Researcher: The surface this binder covers is a stretch of strands, a neighbouring helix and some loops on a DUF2283 domain-containing protein from Methanomassiliicoccales.

The target sequence is MDIVEGIVKKRLEALRSRGDGSSYEDDHMETECGTRGLIRITDRQGEVVGLEFIEPEDLWFDPDAVEEYAETLEDGISVTVIVPDEERLRAEATLREEVGREVKVLSYSEIGKLS

The starting design, a 90-residue minibinder, is QFRNFRRQFRRQRRLNKLERKLRRSGNKLKFAQFRLEIKIKRFYRLASSDDPDDDELEEAIEEIVDAIRKFIRKRREFREVAAEIRRARQ

This is the structural model for those sequences.
Amino acid sequence: MDIVEGIVKKRLEALRSRGDGSSYEDDHMETECGTRGLIRITDRQGEVVGLEFIEPEDLWFDPDAVEEYAETLEDGISVTVIVPDEERLRAEATLREEVGREVKVLSYSEIGKLS
Amino acid sequence: QFRNFRRQFRRQRRLNKLERKLRRSGNKLKFAQFRLEIKIKRFYRLASSDDPDDDELEEAIEEIVDAIRKFIRKRREFREVAAEIRRARQ
Repeated sequence: MDIVEGIVKKRLEALRSRGDGSSYEDDHMETECGTRGLIRITDRQGEVVGLEFIEPEDLWFDPDAVEEYAETLEDGISVTVIVPDEERLRAEATLREEVGREVKVLSYSEIGKLS
Repeated sequence: QFRNFRRQFRRQRRLNKLERKLRRSGNKLKFAQFRLEIKIKRFYRLASSDDPDDDELEEAIEEIVDAIRKFIRKRREFREVAAEIRRARQ
């Protein structure tokens, strides 16, 4: 199991602990730079309301990833991008500029935070 | 017979580049499929509601059509790279 898969499992545990009736589905995408994690958040009414992207080192900077974050926000779906701790501040500044101020950025150590 | 090391090296470099391109195009295709699934589910929810709004339904249909077109473009891109790899391996 690579580190991203472990972060996805821990994030799912945190999200599911809310007990708010939402459902969470995970998936992954293999890339040349590592595995990307994805969590789909569906509310009680069955509407997809959020996507969480768990990124390996540097991959949040890839233009394809940035386009996916932007397309998701354009669809009216919230975006959280989860990155390694050492990249957290840079990723937040960059993605808020390139994608939009609505994007949320968390580090791997912050995945227990639900707000 | 002489060993064509330089020719084999350039061929392997090209194959490595093409394989990275295939992975990239495959990820784009997977995400396009994922978005299409989300759009279809949204339409189904709207259509199944107690009082469906015709304008909202029509908008959701347009989003599905756009997502299908994007999926088809990504699938074509993926297939083109796969064909390049097959030719390079011959």

What does that surface offer?

Modeller: Much of it is acidic, including Asp27 on a strand, Glu32 and Glu47 in loops, and Asp64, Glu68, Glu71 and Asp75 on the helix. The strands also present hydrophobic residues such as Leu38, Val48, Leu51 and Phe53, with a positive charge, Arg40, nearby. The binder lies across this site mainly with its first helix. All structures and binding outcomes here are computational estimates, and none has been measured.

Researcher: What happens on changing the binder's arginine 35 to asparagine, in that first helix?

Modeller: The mutant scores below the starting design. Arg35 rests against the target's Glu71 and forms salt bridges with Glu71 and Asp75. Asparagine is shorter and neutral, so it probably cannot replace them, though the mutant has no reliable pose to confirm this.

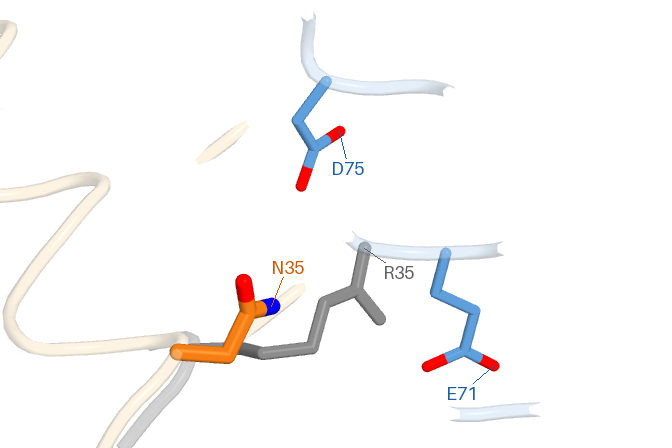
Arginine 35 to asparagine, with the old side chain in gray, the new one in orange and the target's Glu71 and Asp75 in blue. Dashes in these pictures mark polar contacts in a single prediction; the text goes by what most predictions agree on, which may be fewer bonds.

Researcher: And phenylalanine 31 to asparagine, a turn earlier?

Modeller: It is predicted to bind far worse. The binder's Phe31 packs against Phe53 and Glu68 of the target, where strand and helix meet. The mutant cannot be placed with confidence, but a small polar amide seems a poor replacement for a broad hydrophobic ring.

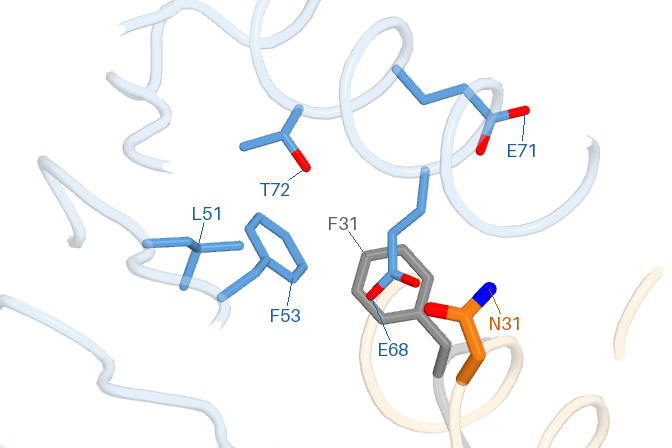
Phenylalanine 31 to asparagine, among target residues Leu51, Phe53 and Glu68.

Researcher: How does isoleucine 38 to arginine fare, further along the helix?

Modeller: That scores below the starting design. The binder's Ile38 sits against the target's Val48, a hydrophobic pairing. Arginine would bring a long, charged chain to that spot, which may be unwelcome even on an acidic target. Its actual position is uncertain.

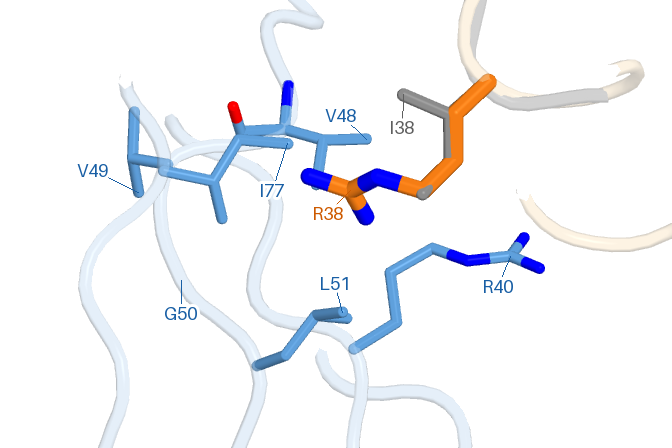
Isoleucine 38 to arginine, laid onto the earlier design's pose, with target residues including Arg40, Val48 and Ile77.

Researcher: What about phenylalanine 31 to histidine?

Modeller: Predicted binding is worse, though the drop is smaller than with asparagine, and again no trustworthy pose emerges. Histidine keeps a flat aromatic ring, which might preserve some packing on the target's Phe53, but it is smaller and more polar than phenylalanine.

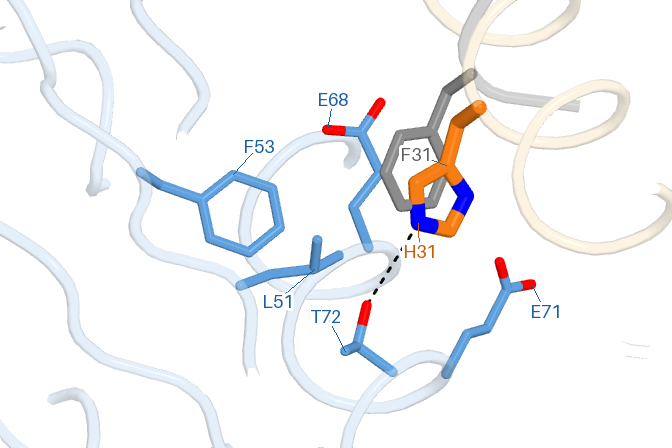
Phenylalanine 31 to histidine, beside the target's Leu51, Phe53 and Glu68.

Researcher: And phenylalanine 31 to alanine?

Modeller: This mutant scores far below the starting design and has no dependable pose. Alanine is nonpolar and suits a helix, but its methyl group can hardly fill the space against the target's Phe53 and Glu68. Together, the substitutions here suggest that both ring size and hydrophobic character matter.

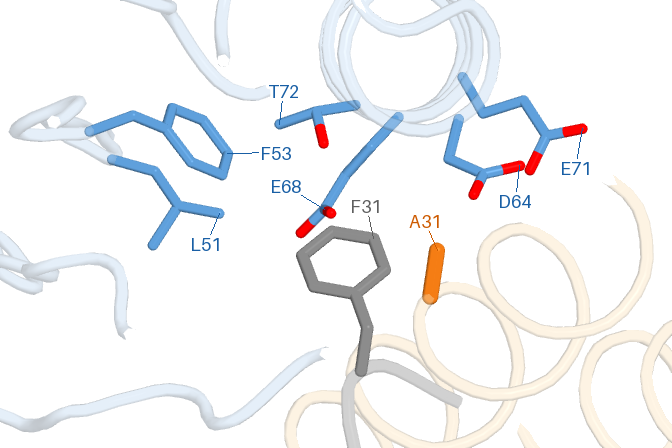
Phenylalanine 31 to alanine, with target residues including Phe53, Asp64 and Glu68.

Researcher: What does isoleucine 38 to phenylalanine do?

Modeller: It is predicted to bind worse. The side chain stays hydrophobic, but a rigid ring may not fit where isoleucine meets the target's Val48. With the pose unresolved, that remains an inference.

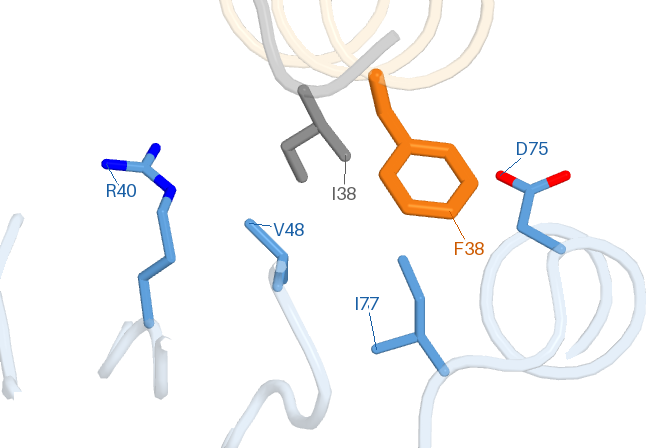
Phenylalanine in place of isoleucine 38, near the target's Arg40, Val48, Asp75 and Ile77.

Researcher: Suppose we change arginine 35 to glutamate?

Modeller: The mutant scores below the starting design, and its placement is unclear. Glutamate would face the target's Glu71 and Asp75 with a like charge. Since neutral asparagine also falls short, the likely common cause is the loss of arginine's long, positive side chain. The starting sequence is still the working design.

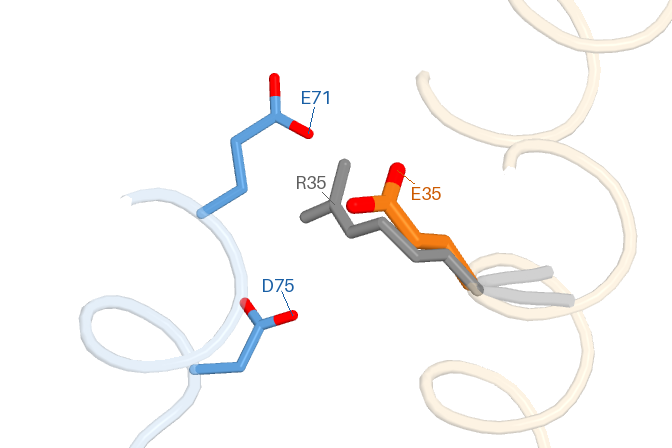
Arginine 35 to glutamate, with Glu71 and Asp75 of the target.

Researcher: Earlier in the helix, what comes of arginine 23 to leucine?

Modeller: It scores above the starting design. The binder's Arg23 lies against the target's Thr31 without forming a salt bridge. Leucine keeps that contact and also packs on the target's Glu30, presumably against its nonpolar portion. The gain comes even though the binder's Arg42 loses its salt bridge to the target's Glu47. This mutant becomes the working design.

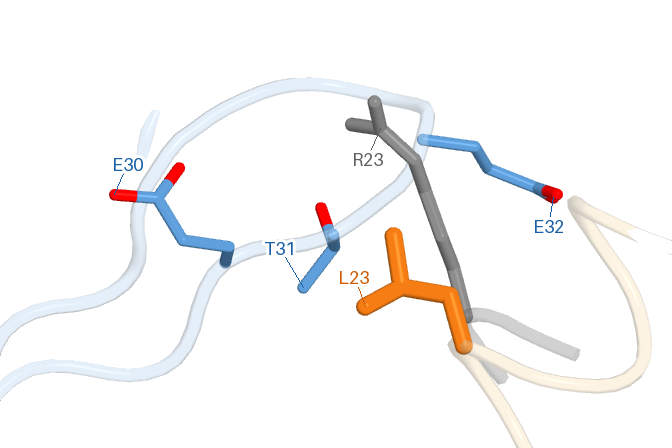
Arginine 23 to leucine, alongside target residues Glu30, Thr31 and Glu32.

Researcher: And next door, arginine 24 to isoleucine?

Modeller: That is predicted to bind far worse than the working design. In the working design, Arg24 forms salt bridges with the target's Asp62 and Asp64. Isoleucine cannot pair with either, and the mutant has no convincing pose. Neighbouring arginines can thus do different jobs, with this one apparently needed for its charge.

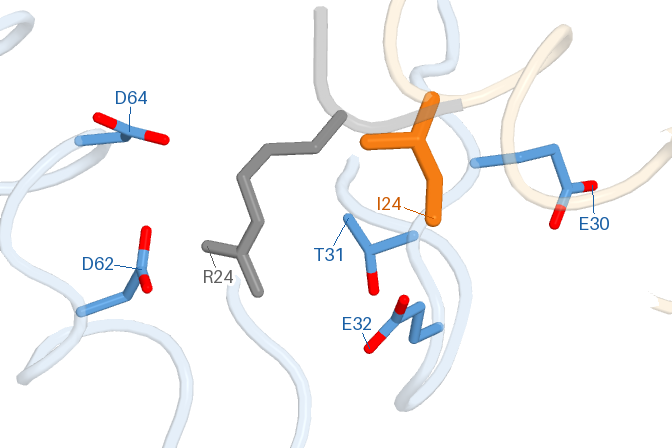
Arginine 24 to isoleucine, with target residues including Glu32, Asp62 and Asp64.

Researcher: How about arginine 42 to glutamine, later in the same helix?

Modeller: The mutant scores below the working design. At this stage the binder's Arg42 only grazes the target's Glu47, and glutamine instead brushes the target's Asp75 and Ile77. A salt bridge also appears between the binder's Glu37 and the target's Arg40. These contacts do not explain the decline well, though losing a positive charge near acidic residues may contribute.

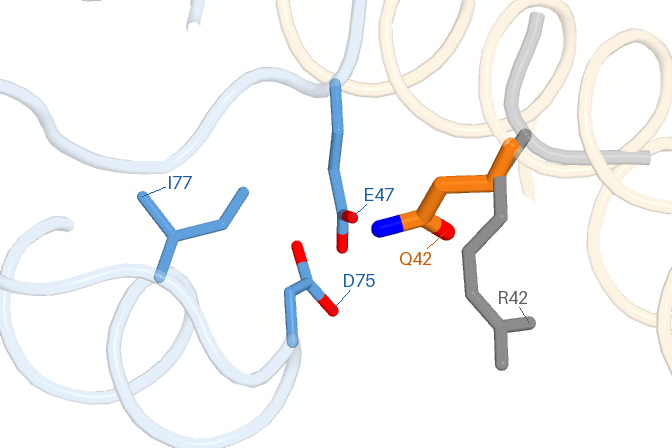
Arginine 42 to glutamine, near the target's Glu47, Asp75 and Ile77.

Researcher: What is the effect of lysine 28 to arginine, mid-helix?

Modeller: Predicted binding is better. Both side chains pack on the target's Asp64 and form a salt bridge with it, so the contacts alone do not account for the gain. Arginine's flat guanidinium group may meet the carboxylate with better geometry. The working design now carries Leu23 and Arg28.

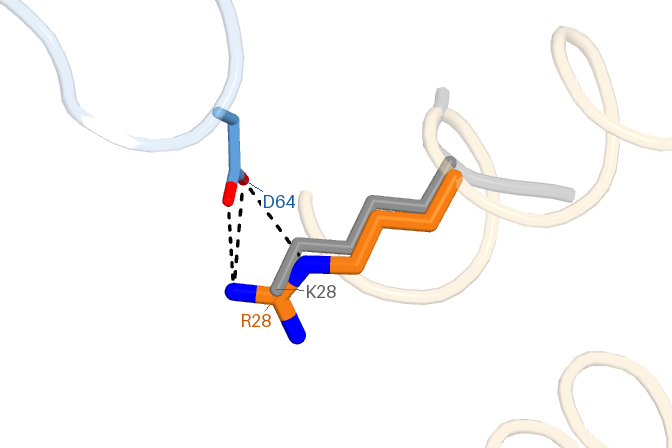
Lysine 28 to arginine, next to the target's Asp64.

Researcher: And lysine 30 to asparagine?

Modeller: It scores far below the working design. The binder's Lys30 makes a salt bridge with the target's Asp27 and a hydrogen bond to the backbone of the target's His28, whereas asparagine holds no lasting contact. Other contacts shift too: the binder's Phe31 gains packing on the target's Leu51, while the binder's Arg24 loses a salt bridge to the target's Glu32. Lysine's reach and charge probably secure this end of the strand.

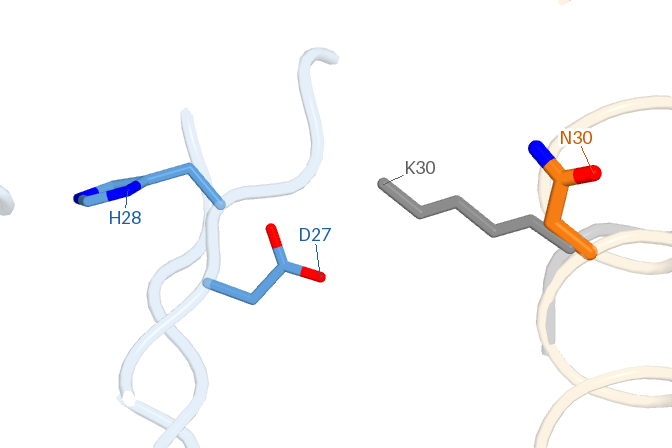
Lysine 30 to asparagine, with target residues Asp27 and His28.

Researcher: A turn further on, what about phenylalanine 34 to leucine?

Modeller: This one is predicted to bind better. The binder's Phe34 packs on the target's Arg40 and Leu51, while leucine only lightly touches those and Leu38. Meanwhile the binder's Leu23 regains packing on the target's Glu30, and its Phe31 reaches the target's Leu51. A smaller side chain may let the helix settle more snugly, even though the binder's Lys41 comes close to the like charge of the target's Arg40. Leu34 joins the working design.

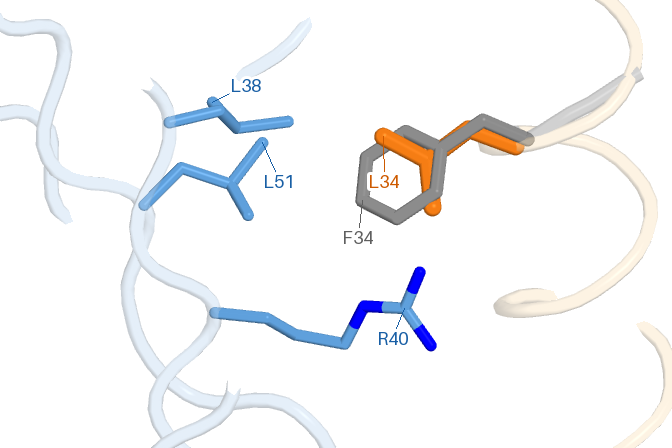
Phenylalanine 34 to leucine, by the target's Leu38, Arg40 and Leu51.

Researcher: Near the start of the first helix, how does arginine 7 to glycine do?

Modeller: It scores about level with the working design. Neither residue makes steady contact with the target, which probably explains why so different a side chain matters so little. The substitution is not kept.

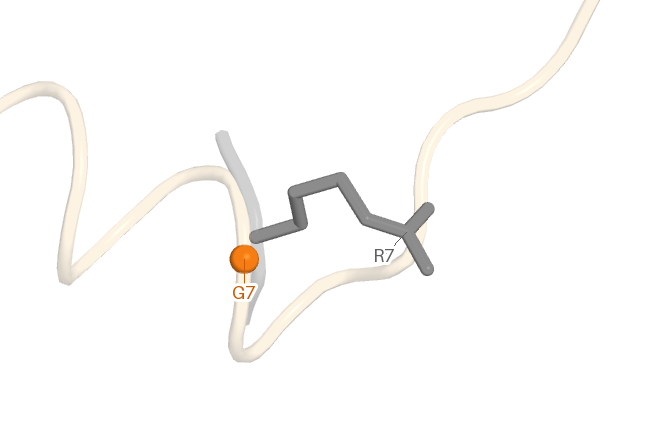
Arginine 7 to glycine, with no target residue close enough to be drawn.

Researcher: And glutamate 58 to alanine, in the second helix?

Modeller: Predicted binding is essentially unchanged. This position has no lasting target contact before or after, and removing its negative charge brings no evident benefit. The working design keeps Glu58.

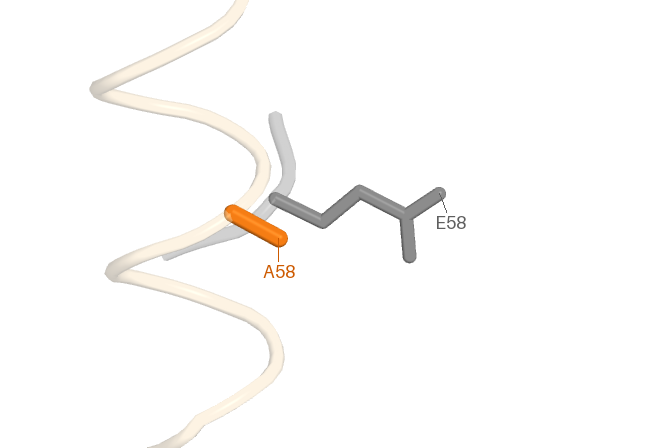
Glutamate 58 to alanine, where no target residue is near enough to show.

Researcher: Back in the first helix, what of isoleucine 38 to leucine?

Modeller: The mutant scores far below the working design. The binder's Ile38 now packs on both Val48 and Ile77 of the target, and leucine keeps only Val48. The binder's Phe31 also loses the target's Leu51, and its Arg42 loses a restored salt bridge with the target's Glu47. Leucine has the same size as isoleucine but branches further from the backbone. Taken with the arginine and phenylalanine mutants, this suggests the site depends on isoleucine's particular shape.

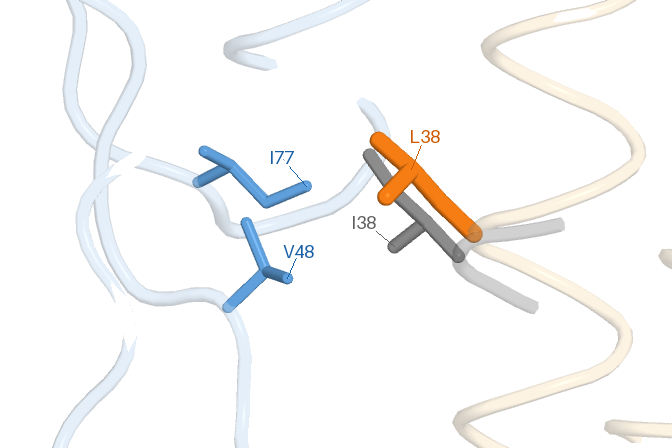
Isoleucine 38 to leucine, with the target's Val48 and Ile77.

Researcher: What happens with arginine 20 to glutamine, earlier in that helix?

Modeller: It scores about the same as the working design. Glutamine keeps the binder's packing on the target's Glu32 but gives up the salt bridge to it. Elsewhere, the binder's Arg45 gains a hydrogen bond to the backbone of the target's Gln45, and the binder's Lys70 loses a salt bridge with the target's Glu67. These changes may offset one another, or may each matter little. Arg20 stays.

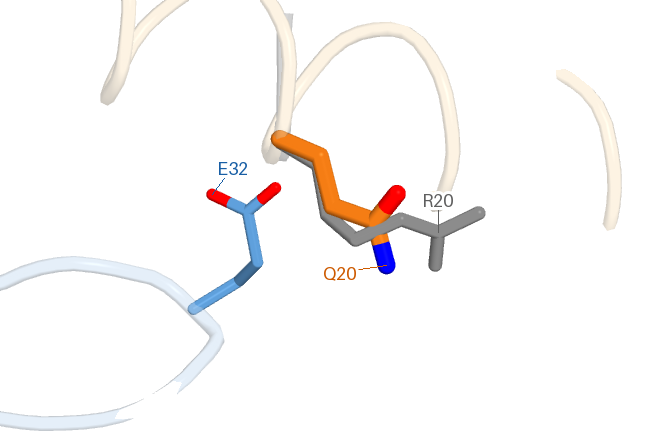
Arginine 20 to glutamine, beside target residue Glu32.

Researcher: Which design comes out best overall?

Modeller: The one combining arginine 23 to leucine, lysine 28 to arginine and phenylalanine 34 to leucine. It scores far above the starting design, and its interface is predicted with confidence.

Its sequence is QFRNFRRQFRRQRRLNKLERKLLRSGNRLKFAQLRLEIKIKRFYRLASSDDPDDDELEEAIEEIVDAIRKFIRKRREFREVAAEIRRARQ

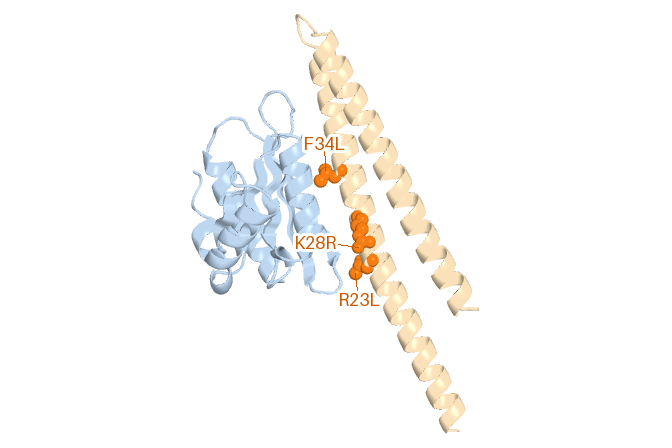
The whole final complex, with the target in pale blue, the binder in pale orange and the side chains that differ from the start as orange spheres.

Researcher: So what does this target want from a binder?

Modeller: The predictions favor a helix with a closely fitted hydrophobic centre, bordered by long, positive side chains. At the centre, the binder's Phe31 packs on the target's Leu51, Phe53 and Glu68, and its Ile38 fits against the target's Val48 and Ile77. Leucine is favored over phenylalanine at binder position 34, and over arginine at position 23, where it lies on the target's Glu30 and Thr31.

Around that centre, each binder charge has a partner on the target: Arg24 with Glu32, Asp62 and Asp64, Arg28 with Asp64, Lys30 with Asp27, Arg35 with Glu71 and Asp75, and Arg42 with Glu47. The binder's Asn27, Lys39, Arg45 and Lys70 also make contacts, but no mutant tests them. Positions 7, 20 and 58 tolerate the substitutions tried.

The predictions argue against shrinking Phe31 or making it polar, replacing Ile38 even with leucine, and removing the positive charge at binder positions 24, 30, 35 or 42.